The starting design is an antibody Fv modelled against a largely helical surface of a bacterial EthD domain-containing protein. All structures here are computer models, and every effect on binding is predicted from them, not measured.

Target: MNTSAASVVVYVTYQGTPQDRFDRDYYVAVHLPLVRKAWGSYGLLSVTALFPTPARDGTVALCQCIFRDEDAVEAALASPEASAVMADGPRYTALAPRRFRAVAL

Starting design: VH: EVQLVQSGAEVKKPGESLKISCKGSGYTFTDFFIGWVRQMPGKGLEWMGIIFPAYSFTRYSPSFQGQVTISADKSITTAYLQWSSLKASDTAMYYCARIDLLRLISFDHWGQGTLVTVSS VL: DIVMTQTPLSSPVTLGQPASISCRSSQSLTQGGDITFLYWLQQRPGQPPRLLIYEASKRASGVPDRFSGSGAGTDFTLKISRVEAEDVGVYYCMQDMQIPFTFGGGTKVEIK

In silico complex, binder last:
């Protein structure tokens, strides 16, 4: 029902091949906690890492990030902490993140 | 008032085991990595590896993978560096240091060092 | 692995004169958002290392303003505007952009 504030889902995806480095253990054990710590006060509600199977060219990893609303997304991305979140990328992959927003029906 | 206090100097023989410690205080231990650095006599600094105690997550430099074990005990805010069988070439000073990836300030606090001497 | 190359190996300096230390990385340390993952450490004789500079140019707490860092990408410089006796020691650059973290080979600053 859309009479309450609608949450916003941000998908962060990484496109590549099975041969591209993506450190799954680092992503889950370090990067996601960093994201929660950086953006929890800006309205981030949850983060979930997903790893497509079977392995093939295309999406090698993605993150489902749920925010309270659109203002929360904007605040998080404009925050001082955003730099550290983005700067952590080379520690688990050389692939560039791609982002899109979605609304659940 | 952040402090990293390391265990005292060790004199060992080849083949013996050893576990040295780095106790953190004055900060939230589980919010930071602890890194271990070796300095052989008269030589430069070598990064050995890191631990994120909150998740017992470790990563090692390729030169030290399989040579040492890094661990931590959150309940006493202590990180460890451990050898199962020391070699004479392990004679060195060993430092621990704090790493803050969120604020992008790494190695901002260092332990005093633990001298390990391995000789017959 | 990111290789960090420092020059010179040794820098004998007259008291009160400037010193300049170079560090070159094998990959750019400047990433999106203009963050630079370059650090400078000082190790005085018989002491543990001490953080001087982070993000290539920002002085750590308690570091005198005679120390300055500059550079971006792959080329970085640490300058001491007027060397004092307490500045004797070995200086290291370091990166924490990717694992494994790596150090430069060190530059010894000494009074001649």
């Amino acid at each position: 029902m859309n009479t309450s504030a609608a949450s916003v889902v941000v998908y962060v995806t990484y496109q590549g091949t099975p041969q591209d480095r993506f450190d799954r253990d680092y992503y889950v054990a370090v990067h996601l906690p960093l994201v929660r710590k950086a953006w929890g006060s800006y309205g981030l509600l949850s983060v979930t890492a997903l790893f497509p199977t079977p392995a093939r060219d295309g999406t090698v990893a993605l993150c489902q990030c749920i925010f309270r609303d659109e203002d929360a997304v904007e605040a998080a991305l404009a925050s001082p902490e955003a730099s550290a979140v983005m700067a952590d990328g080379p520690r688990y992959t050389a692939l560039a993140p791609r982002r899109f927003r979605a609304v659940a029906l | 008032e952040v402090q990293l206090v390391q265990s005292g100097a060790e004199v060992k023989k080849p083949g013996e085991s050893l576990k040295i410690s780095c106790k953190g205080s004055g900060y939230t231990f589980t919010d930071f990595f602890i890194g271990w650095v070796r300095q052989m006599p008269g030589k430069g600094l070598e990064w050995m590896g890191i631990i994120f105690p909150a998740y017992s997550f470790t990563r090692y430099s390729p030169s030290f993978q399989g040579q040492v074990t890094i661990s931590a005990d959150k309940s006493i805010t202590t990180a460890y560096l451990q050898w199962s069988s020391l070699k004479a070439s392990d004679t060195a000073m060993y430092y621990c240091a704090r790493i803050d990836l969120l604020r992008l300030i790494s190695f901002d606090h260092w332990g005093q060092g633990t001298l390990v001497t391995v000789s017959s | 692995d990111i290789v960090m190359t420092q020059t010179p190996l040794s820098s004998p300096v007259t008291l009160g004169q400037p010193a300049s230390i170079s560090c070159r990385s094998s990959q750019s340390l400047t990433q999106g958002g203009d963050i630079t993952f370059l650090y400078w450490l000082q190790q005085r004789p018989g002491q543990p290392p001490r953080l001087l500079i982070y993000e290539a140019s920002k002085r750590a707490s308690g570091v005198p303003d005679r120390f300055s860092g500059s550079g971006a990408g792959t080329d970085f410089t640490l300058k001491i505007s007027r060397v004092e006796a307490e500045d004797v020691g070995v200086y290291y650059c370091m990166q924490d952009m990717q694992i494994p973290f790596t150090f430069g080979g060190g530059t010894k600053v000494e009074i001649k």

Numbering runs sequentially along each chain. H: and L: mark the antibody's heavy and light chains, and residues without a prefix belong to the target.

H:Phe33, H:Phe52, H:Tyr55 and H:Phe57 cover the target's helical stretch from Asp25 to Pro33, while the leucines of CDR-H3 reach Leu34, Ala84 and nearby residues. The light chain lies mostly along Ser83 to Arg91. Three salt bridges cross the interface: H:Asp31 to Lys37, H:Arg59 to Asp23, and L:Asp96 to Arg91. Each trial makes one or more swaps in the parent, the best design so far, and is compared with it.

## Trial 1: H:F57Y

H:Phe57 in CDR-H2 rests against Asp25, Tyr26, Ala29 and Val30. What happens when H:F57Y adds a hydroxyl to its ring?

Prediction: The effect is strongly negative, and the model finds no reliable binding pose. The hydroxyl may crowd this patch or be buried without a partner.

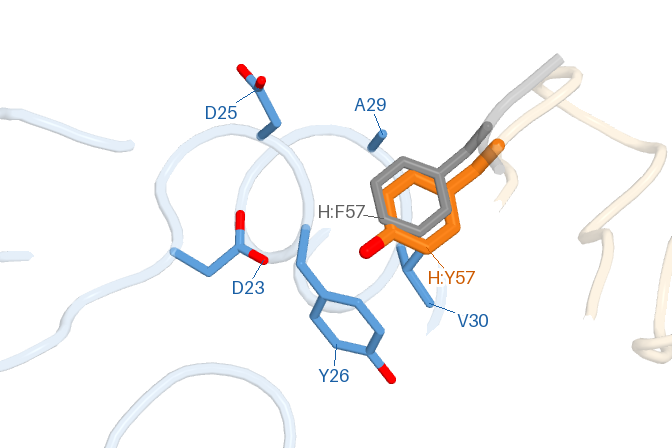
H:F57Y beside Asp25, Tyr26, Ala29 and Val30, with the old side chain gray, the new one orange and target residues blue. Here and below, any dashes link polar atoms that lie close in one sampled model; the discussion ignores those that don't recur across predictions.

## Trial 2: H:Y55L

In the same loop, H:Tyr55 lies over Ala29 and Pro33. Does H:Y55L, a smaller and wholly nonpolar side chain, suit that surface?

Prediction: The swap has a large negative effect, leaving the antibody's placement uncertain. Leucine offers neither a flat ring nor a polar group, and this site may need at least one of them.

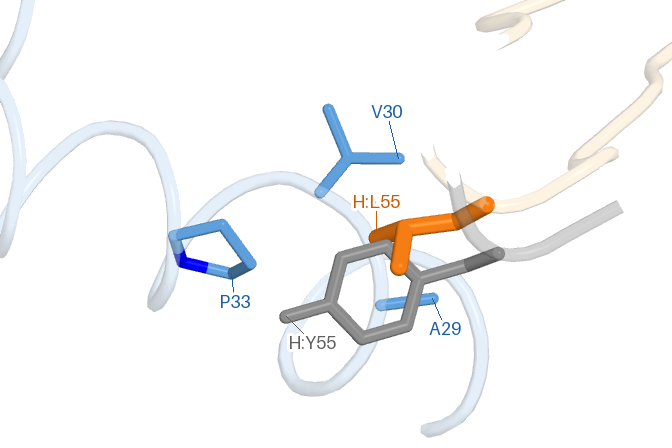
H:Y55L near Ala29, Val30 and Pro33.

## Trial 3: L:M97K

L:Met97 in CDR-L3 touches Pro90. What comes of L:M97K, which keeps a long side chain but gives it a charged tip?

Prediction: The effect is positive, and this variant becomes the parent. Lysine still meets Pro90, and elsewhere H:Leu104 gains contact with Ser83. Lysine's carbon chain probably takes over the packing, while its tip is better suited to water.

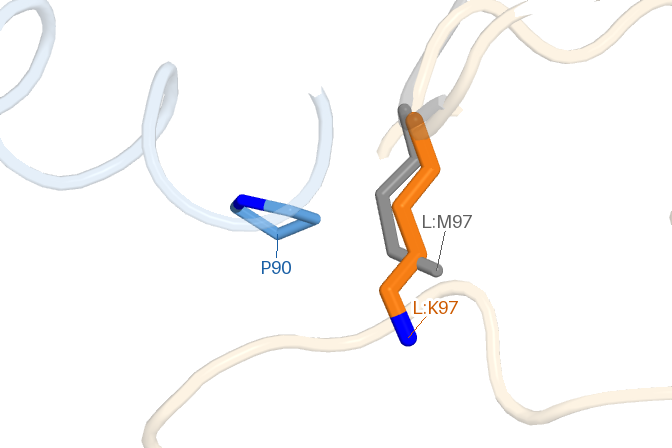
L:M97K next to Pro90.

## Trial 4: H:L101Y + L:Q31Y + L:F37W

H:Leu101 in CDR-H3 only grazes the target. In CDR-L1, L:Gln31 touches Pro90 and hydrogen-bonds to the Met86 backbone, while L:Phe37 sits against Ala87. How do the larger aromatics of H:L101Y + L:Q31Y + L:F37W fare?

Prediction: Together their effect is negative. H:Tyr101 reaches Val30 and Leu34, L:Tyr31 meets Ala87 and Pro90, and L:Trp37 touches Ala87 and Arg91. The added bulk may fit awkwardly despite these contacts, but no single swap can be blamed.

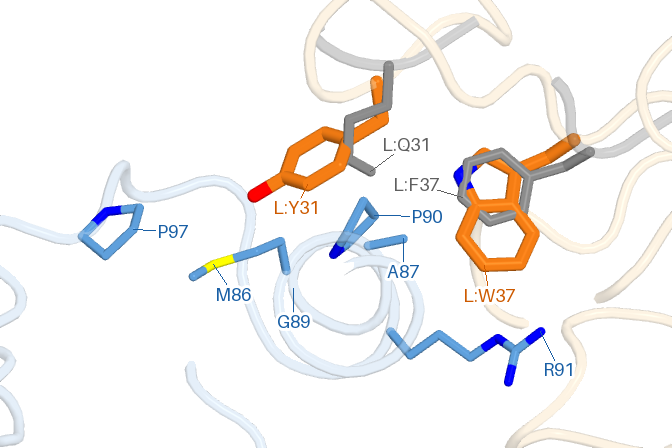
L:Q31Y + L:F37W around Met86, Ala87, Pro90 and Arg91.

## Trial 5: H:R59S

H:Arg59 in CDR-H2 forms the salt bridge with Asp23. Can the small polar side chain of H:R59S stand in for it?

Prediction: A strongly negative effect follows, with no dependable pose. Serine is uncharged and probably too short to reach Asp23.

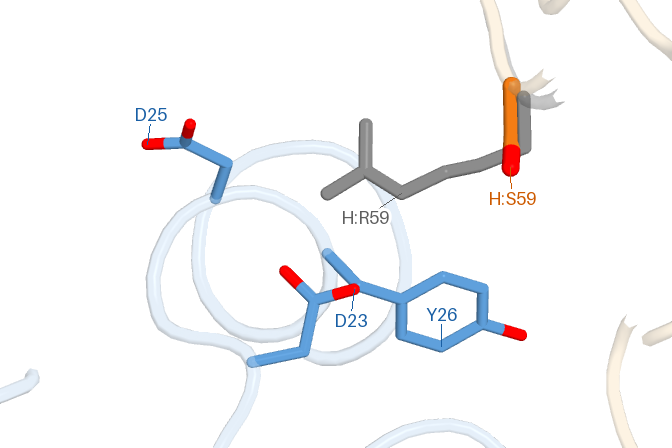
H:R59S laid onto the parent's pose, with Asp23, Asp25 and Tyr26.

## Trial 6: H:F57G + H:L101E + L:F101Y

H:Phe57 covers its patch around Ala29, H:Leu101 lies loosely near Val30, Leu34 and Asp88, and L:Phe101 in CDR-L3 brushes Arg91. What does H:F57G + H:L101E + L:F101Y do?

Prediction: The combined effect is sharply negative, and no trustworthy complex emerges. Glycine removes a packing side chain, and glutamate may be unwelcome near nonpolar residues and Asp88. The three contributions cannot be separated.

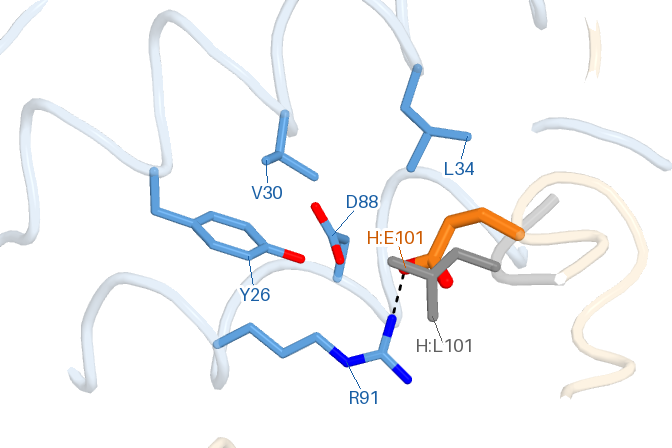
H:L101E among Tyr26, Val30, Leu34, Asp88 and Arg91.

## Trial 7: H:F57N + H:L101T + H:L102E

H:Leu102 leans on Leu34, Lys37 and Ala38, next to the lightly engaged H:Leu101, and H:Phe57 still covers Ala29 and its neighbours. What if all three turn polar, through H:F57N + H:L101T + H:L102E?

Prediction: The effect is strongly negative, and the model cannot settle on a pose. Lost hydrophobic packing is a plausible cause, though each swap's share is unknown.

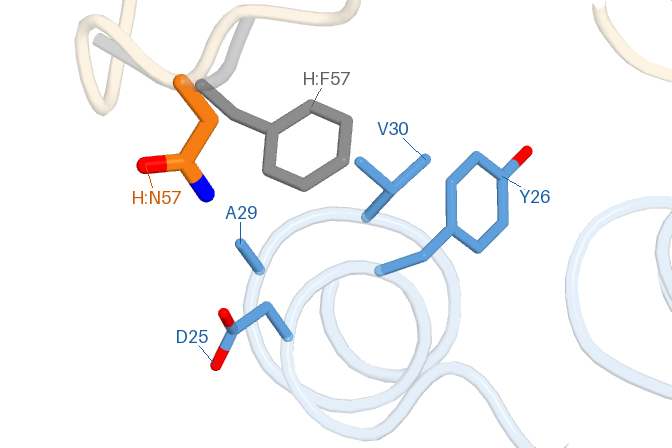
H:F57N laid onto the parent's pose, beside Asp25, Tyr26, Ala29 and Val30.

## Trial 8: L:K97Y

The parent's L:Lys97 lies against Pro90. Aromatic rings often stack on proline, so how does L:K97Y compare?

Prediction: Its effect is negative. Tyrosine does touch Pro90, but L:Ile35 loses contact with Ala87. The rigid ring may disturb neighbouring packing that flexible lysine leaves intact.

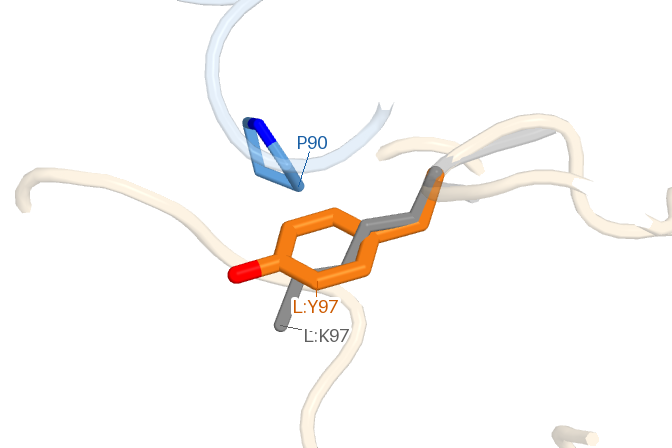
L:K97Y beside Pro90.

## Trial 9: H:F57L + H:L101Y + H:L104P

H:Leu104 in CDR-H3 contacts Ser83, Ala84 and Ala87, H:Leu101 skims the surface, and H:Phe57 covers the Ala29 patch. What results from H:F57L + H:L101Y + H:L104P?

Prediction: The set has a large negative effect and yields no reliable pose. Proline restricts the backbone and could distort CDR-H3, and tyrosine might crowd that loop, but this trial isolates none of the swaps.

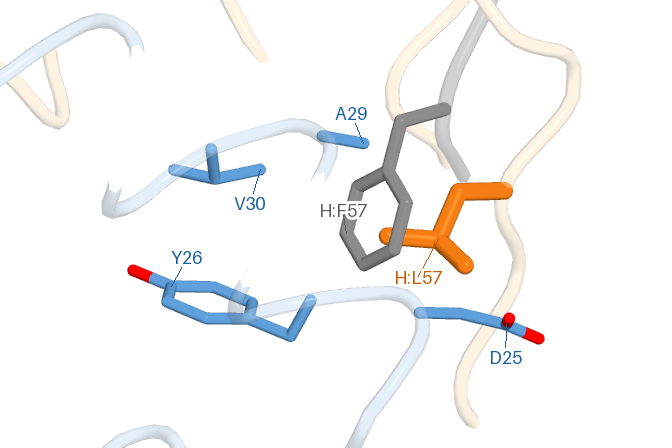
H:F57L facing Asp25, Tyr26, Ala29 and Val30.

## Trial 10: H:Y55N

The ring of H:Tyr55 covers Ala29 and Pro33. What happens when H:Y55N puts a short amide there?

Prediction: The effect is positive, and the swap is carried forward. H:Asn55 hydrogen-bonds to the backbone of Ala29, while H:Phe52 loses its packing against Val30. The new bond seems to outweigh the lost packing, which fits the result with leucine, whose side chain cannot make it.

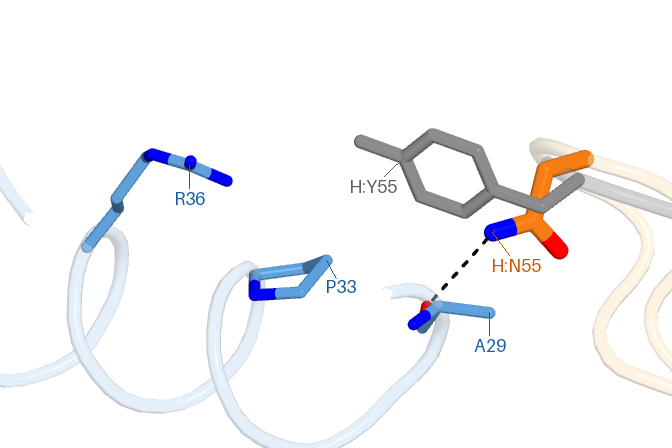
H:Y55N with Ala29, Pro33 and Arg36.

## Trial 11: H:R59N

H:Arg59 pairs its charge with Asp23. Would an amide serve at this position, as H:R59N?

Prediction: Here the effect is strongly negative. H:Asn59 makes no lasting contact with the target, and the pose shifts. Like serine, asparagine probably lacks both the reach and the charge to hold Asp23.

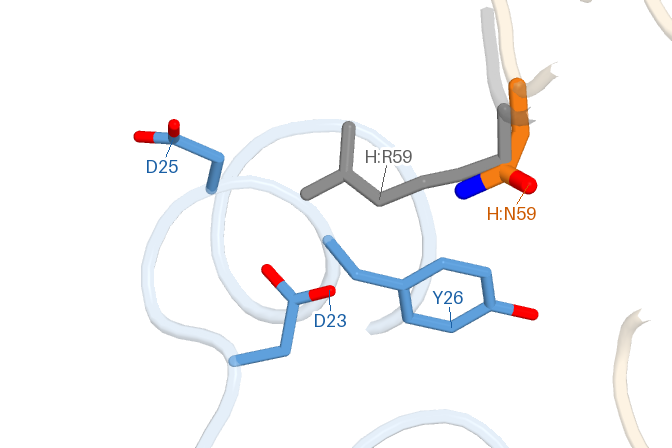
H:R59N near Asp23, Asp25 and Tyr26.

## Trial 12: L:D96W

L:Asp96 in CDR-L3 holds Arg91 through a salt bridge and a hydrogen bond made by its own backbone. What does L:D96W do by offering a broad ring instead?

Prediction: The swap has a strongly negative effect, and the antibody can no longer be placed with confidence. Tryptophan can stack on arginine, but that apparently cannot replace the acidic partner here.

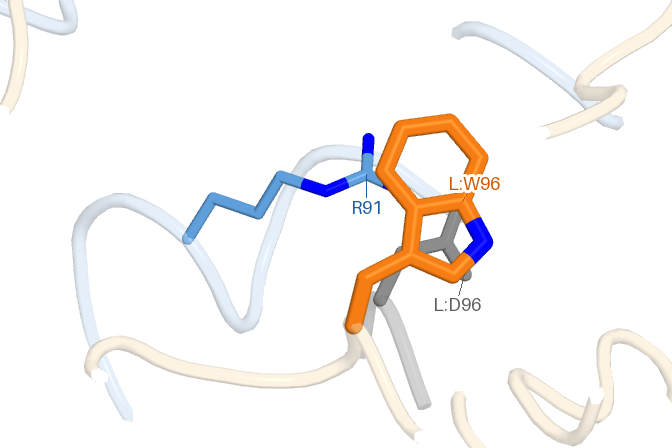
L:D96W laid onto the parent's pose, next to Arg91.

## Trial 13: H:F52I

In the current parent, H:Phe52 of CDR-H2 only brushes Ala29. Does trading its ring for a branched side chain, H:F52I, matter?

Prediction: The effect is about neutral, so the parent keeps phenylalanine. H:Ile52 settles against Val30 without a clear gain, suggesting that either hydrophobic shape will do.

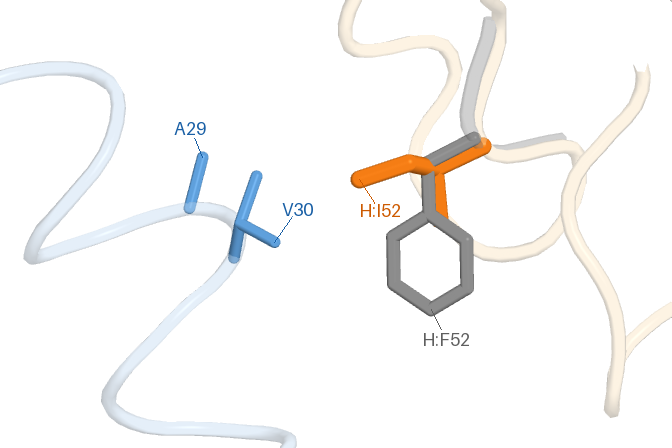
H:F52I beside Ala29 and Val30.

## Trial 14: L:Q31L

L:Gln31 touches Pro90 and hydrogen-bonds to the Met86 backbone. How does the nonpolar swap L:Q31L fare?

Prediction: It has a positive effect and joins the parent. Leucine keeps the Pro90 contact and gives up the hydrogen bond. That bond may have been worth little in competition with water, whereas a compact nonpolar side chain suits the proline ring.

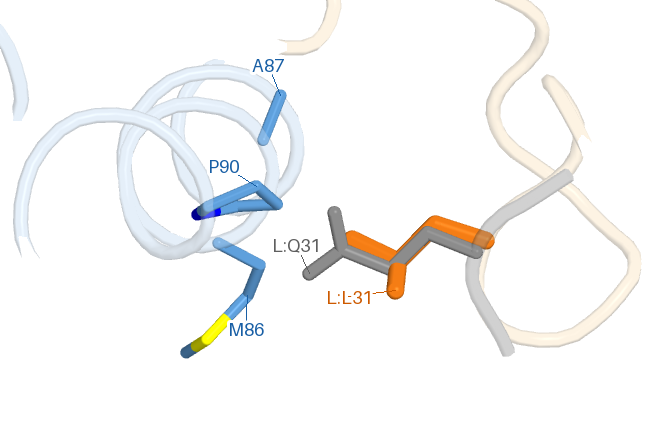
L:Q31L near Met86, Ala87 and Pro90.

## Trial 15: H:F33L + L:F37Y + L:A60F

H:Phe33 in CDR-H1 contacts Val30, L:Phe37 contacts Ala87, and L:Ala60 in CDR-L2 has no regular partner on the target. What follows from H:F33L + L:F37Y + L:A60F?

Prediction: The effect is positive, and all three swaps are kept. L:Tyr37 stays against Ala87 and adds a hydrogen bond to its backbone, while neither H:Leu33 nor L:Phe60 touches the target consistently. Elsewhere, H:Leu101 gains Leu34 and L:Ile35 loses Ser83. The hydrogen bond is a plausible contributor, but the gain can be credited only to the set.

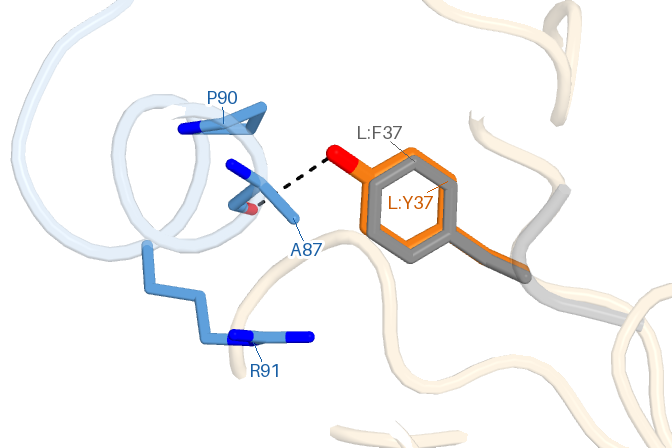
L:F37Y with Ala87, Pro90 and Arg91.

## Trial 16: H:R59H

H:Arg59 still forms its salt bridge with Asp23. Can the imidazole ring of H:R59H do the same job?

Prediction: The effect is negative. H:His59 hydrogen-bonds to Asp23, but the salt bridge is gone. Histidine is mostly uncharged at neutral pH, and this partial substitute may explain why the setback is milder than with serine or asparagine.

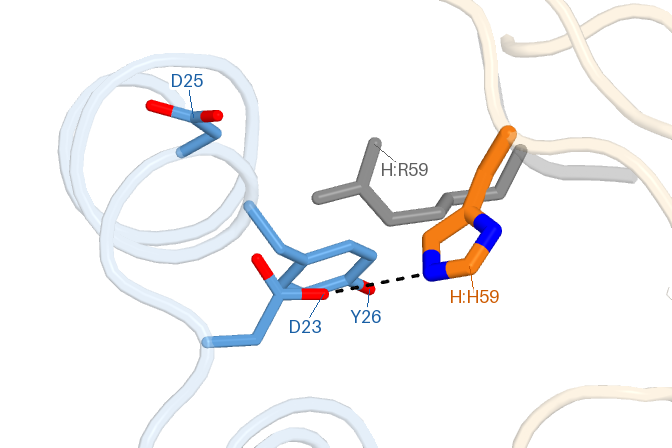
H:R59H facing Asp23, Asp25 and Tyr26.

## Trial 17: H:F57L

H:Phe57 rests on Asp25, Tyr26, Ala29 and Val30. What does H:F57L do when it is the only swap?

Prediction: The effect is roughly neutral, and the parent is unchanged. Leucine keeps Asp25, Ala29 and Val30 but loses Tyr26, while H:Asn55 gains packing against Ala29. The site seems to need a nonpolar side chain more than a ring. That casts suspicion on the CDR-H3 swaps of trial 9, although the parent differs between the two trials.

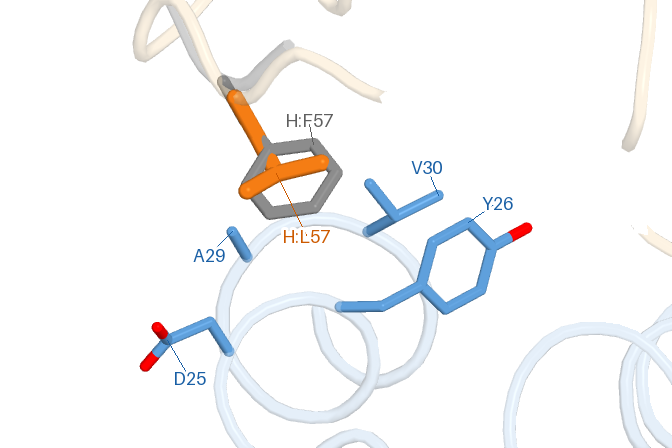
H:F57L beside Asp25, Tyr26, Ala29 and Val30.

## The resulting design

The best design is the variant from trial 15, carrying H:F33L + H:Y55N + L:Q31L + L:F37Y + L:A60F + L:M97K. Relative to the start, the predicted effect is strongly positive, and the interface is modelled with confidence.

Final design: VH: EVQLVQSGAEVKKPGESLKISCKGSGYTFTDFLIGWVRQMPGKGLEWMGIIFPANSFTRYSPSFQGQVTISADKSITTAYLQWSSLKASDTAMYYCARIDLLRLISFDHWGQGTLVTVSS VL: DIVMTQTPLSSPVTLGQPASISCRSSQSLTLGGDITYLYWLQQRPGQPPRLLIYEASKRFSGVPDRFSGSGAGTDFTLKISRVEAEDVGVYYCMQDKQIPFTFGGGTKVEIK

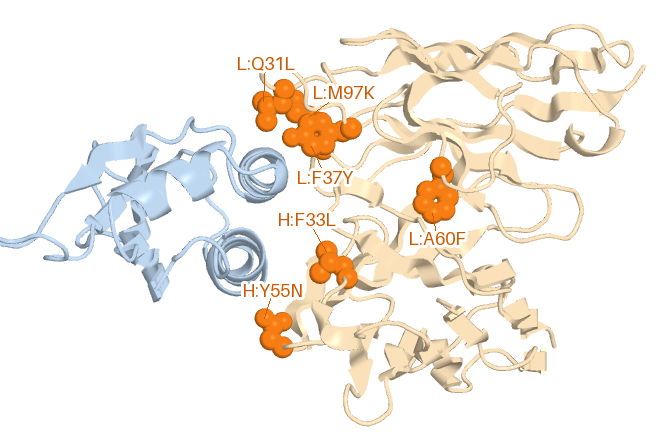
The final complex, with the target pale blue, the antibody pale orange and side chains that differ from the start as orange spheres.

## What does this target want from a binder?

The predictions favor two charged anchors: H:Arg59 for Asp23 and L:Asp96 for Arg91. The bridge from H:Asp31 to Lys37 also persists, though no trial tests it.

They favor a sizeable nonpolar side chain, phenylalanine or leucine, at H:57 over Ala29 and Val30. The leucines at H:101, H:102 and H:104 supply further modelled packing around Leu34 and Ala84, though they are varied only in combinations. Beside Pro90, the preference is for leucine at L:31 and lysine at L:97. Polar groups appear useful where they meet the target's backbone, as with H:Asn55 at Ala29 and possibly L:Tyr37 at Ala87, but the bond to Met86 is dispensable.

The predictions argue against neutralizing either anchor, adding a hydroxyl at H:57, or placing leucine at H:55 or tyrosine at L:97. Combinations that put polar residues, proline or extra bulk into CDR-H3 also fare poorly. Across these models, matching each side chain to the local chemistry counts for more than adding contacts.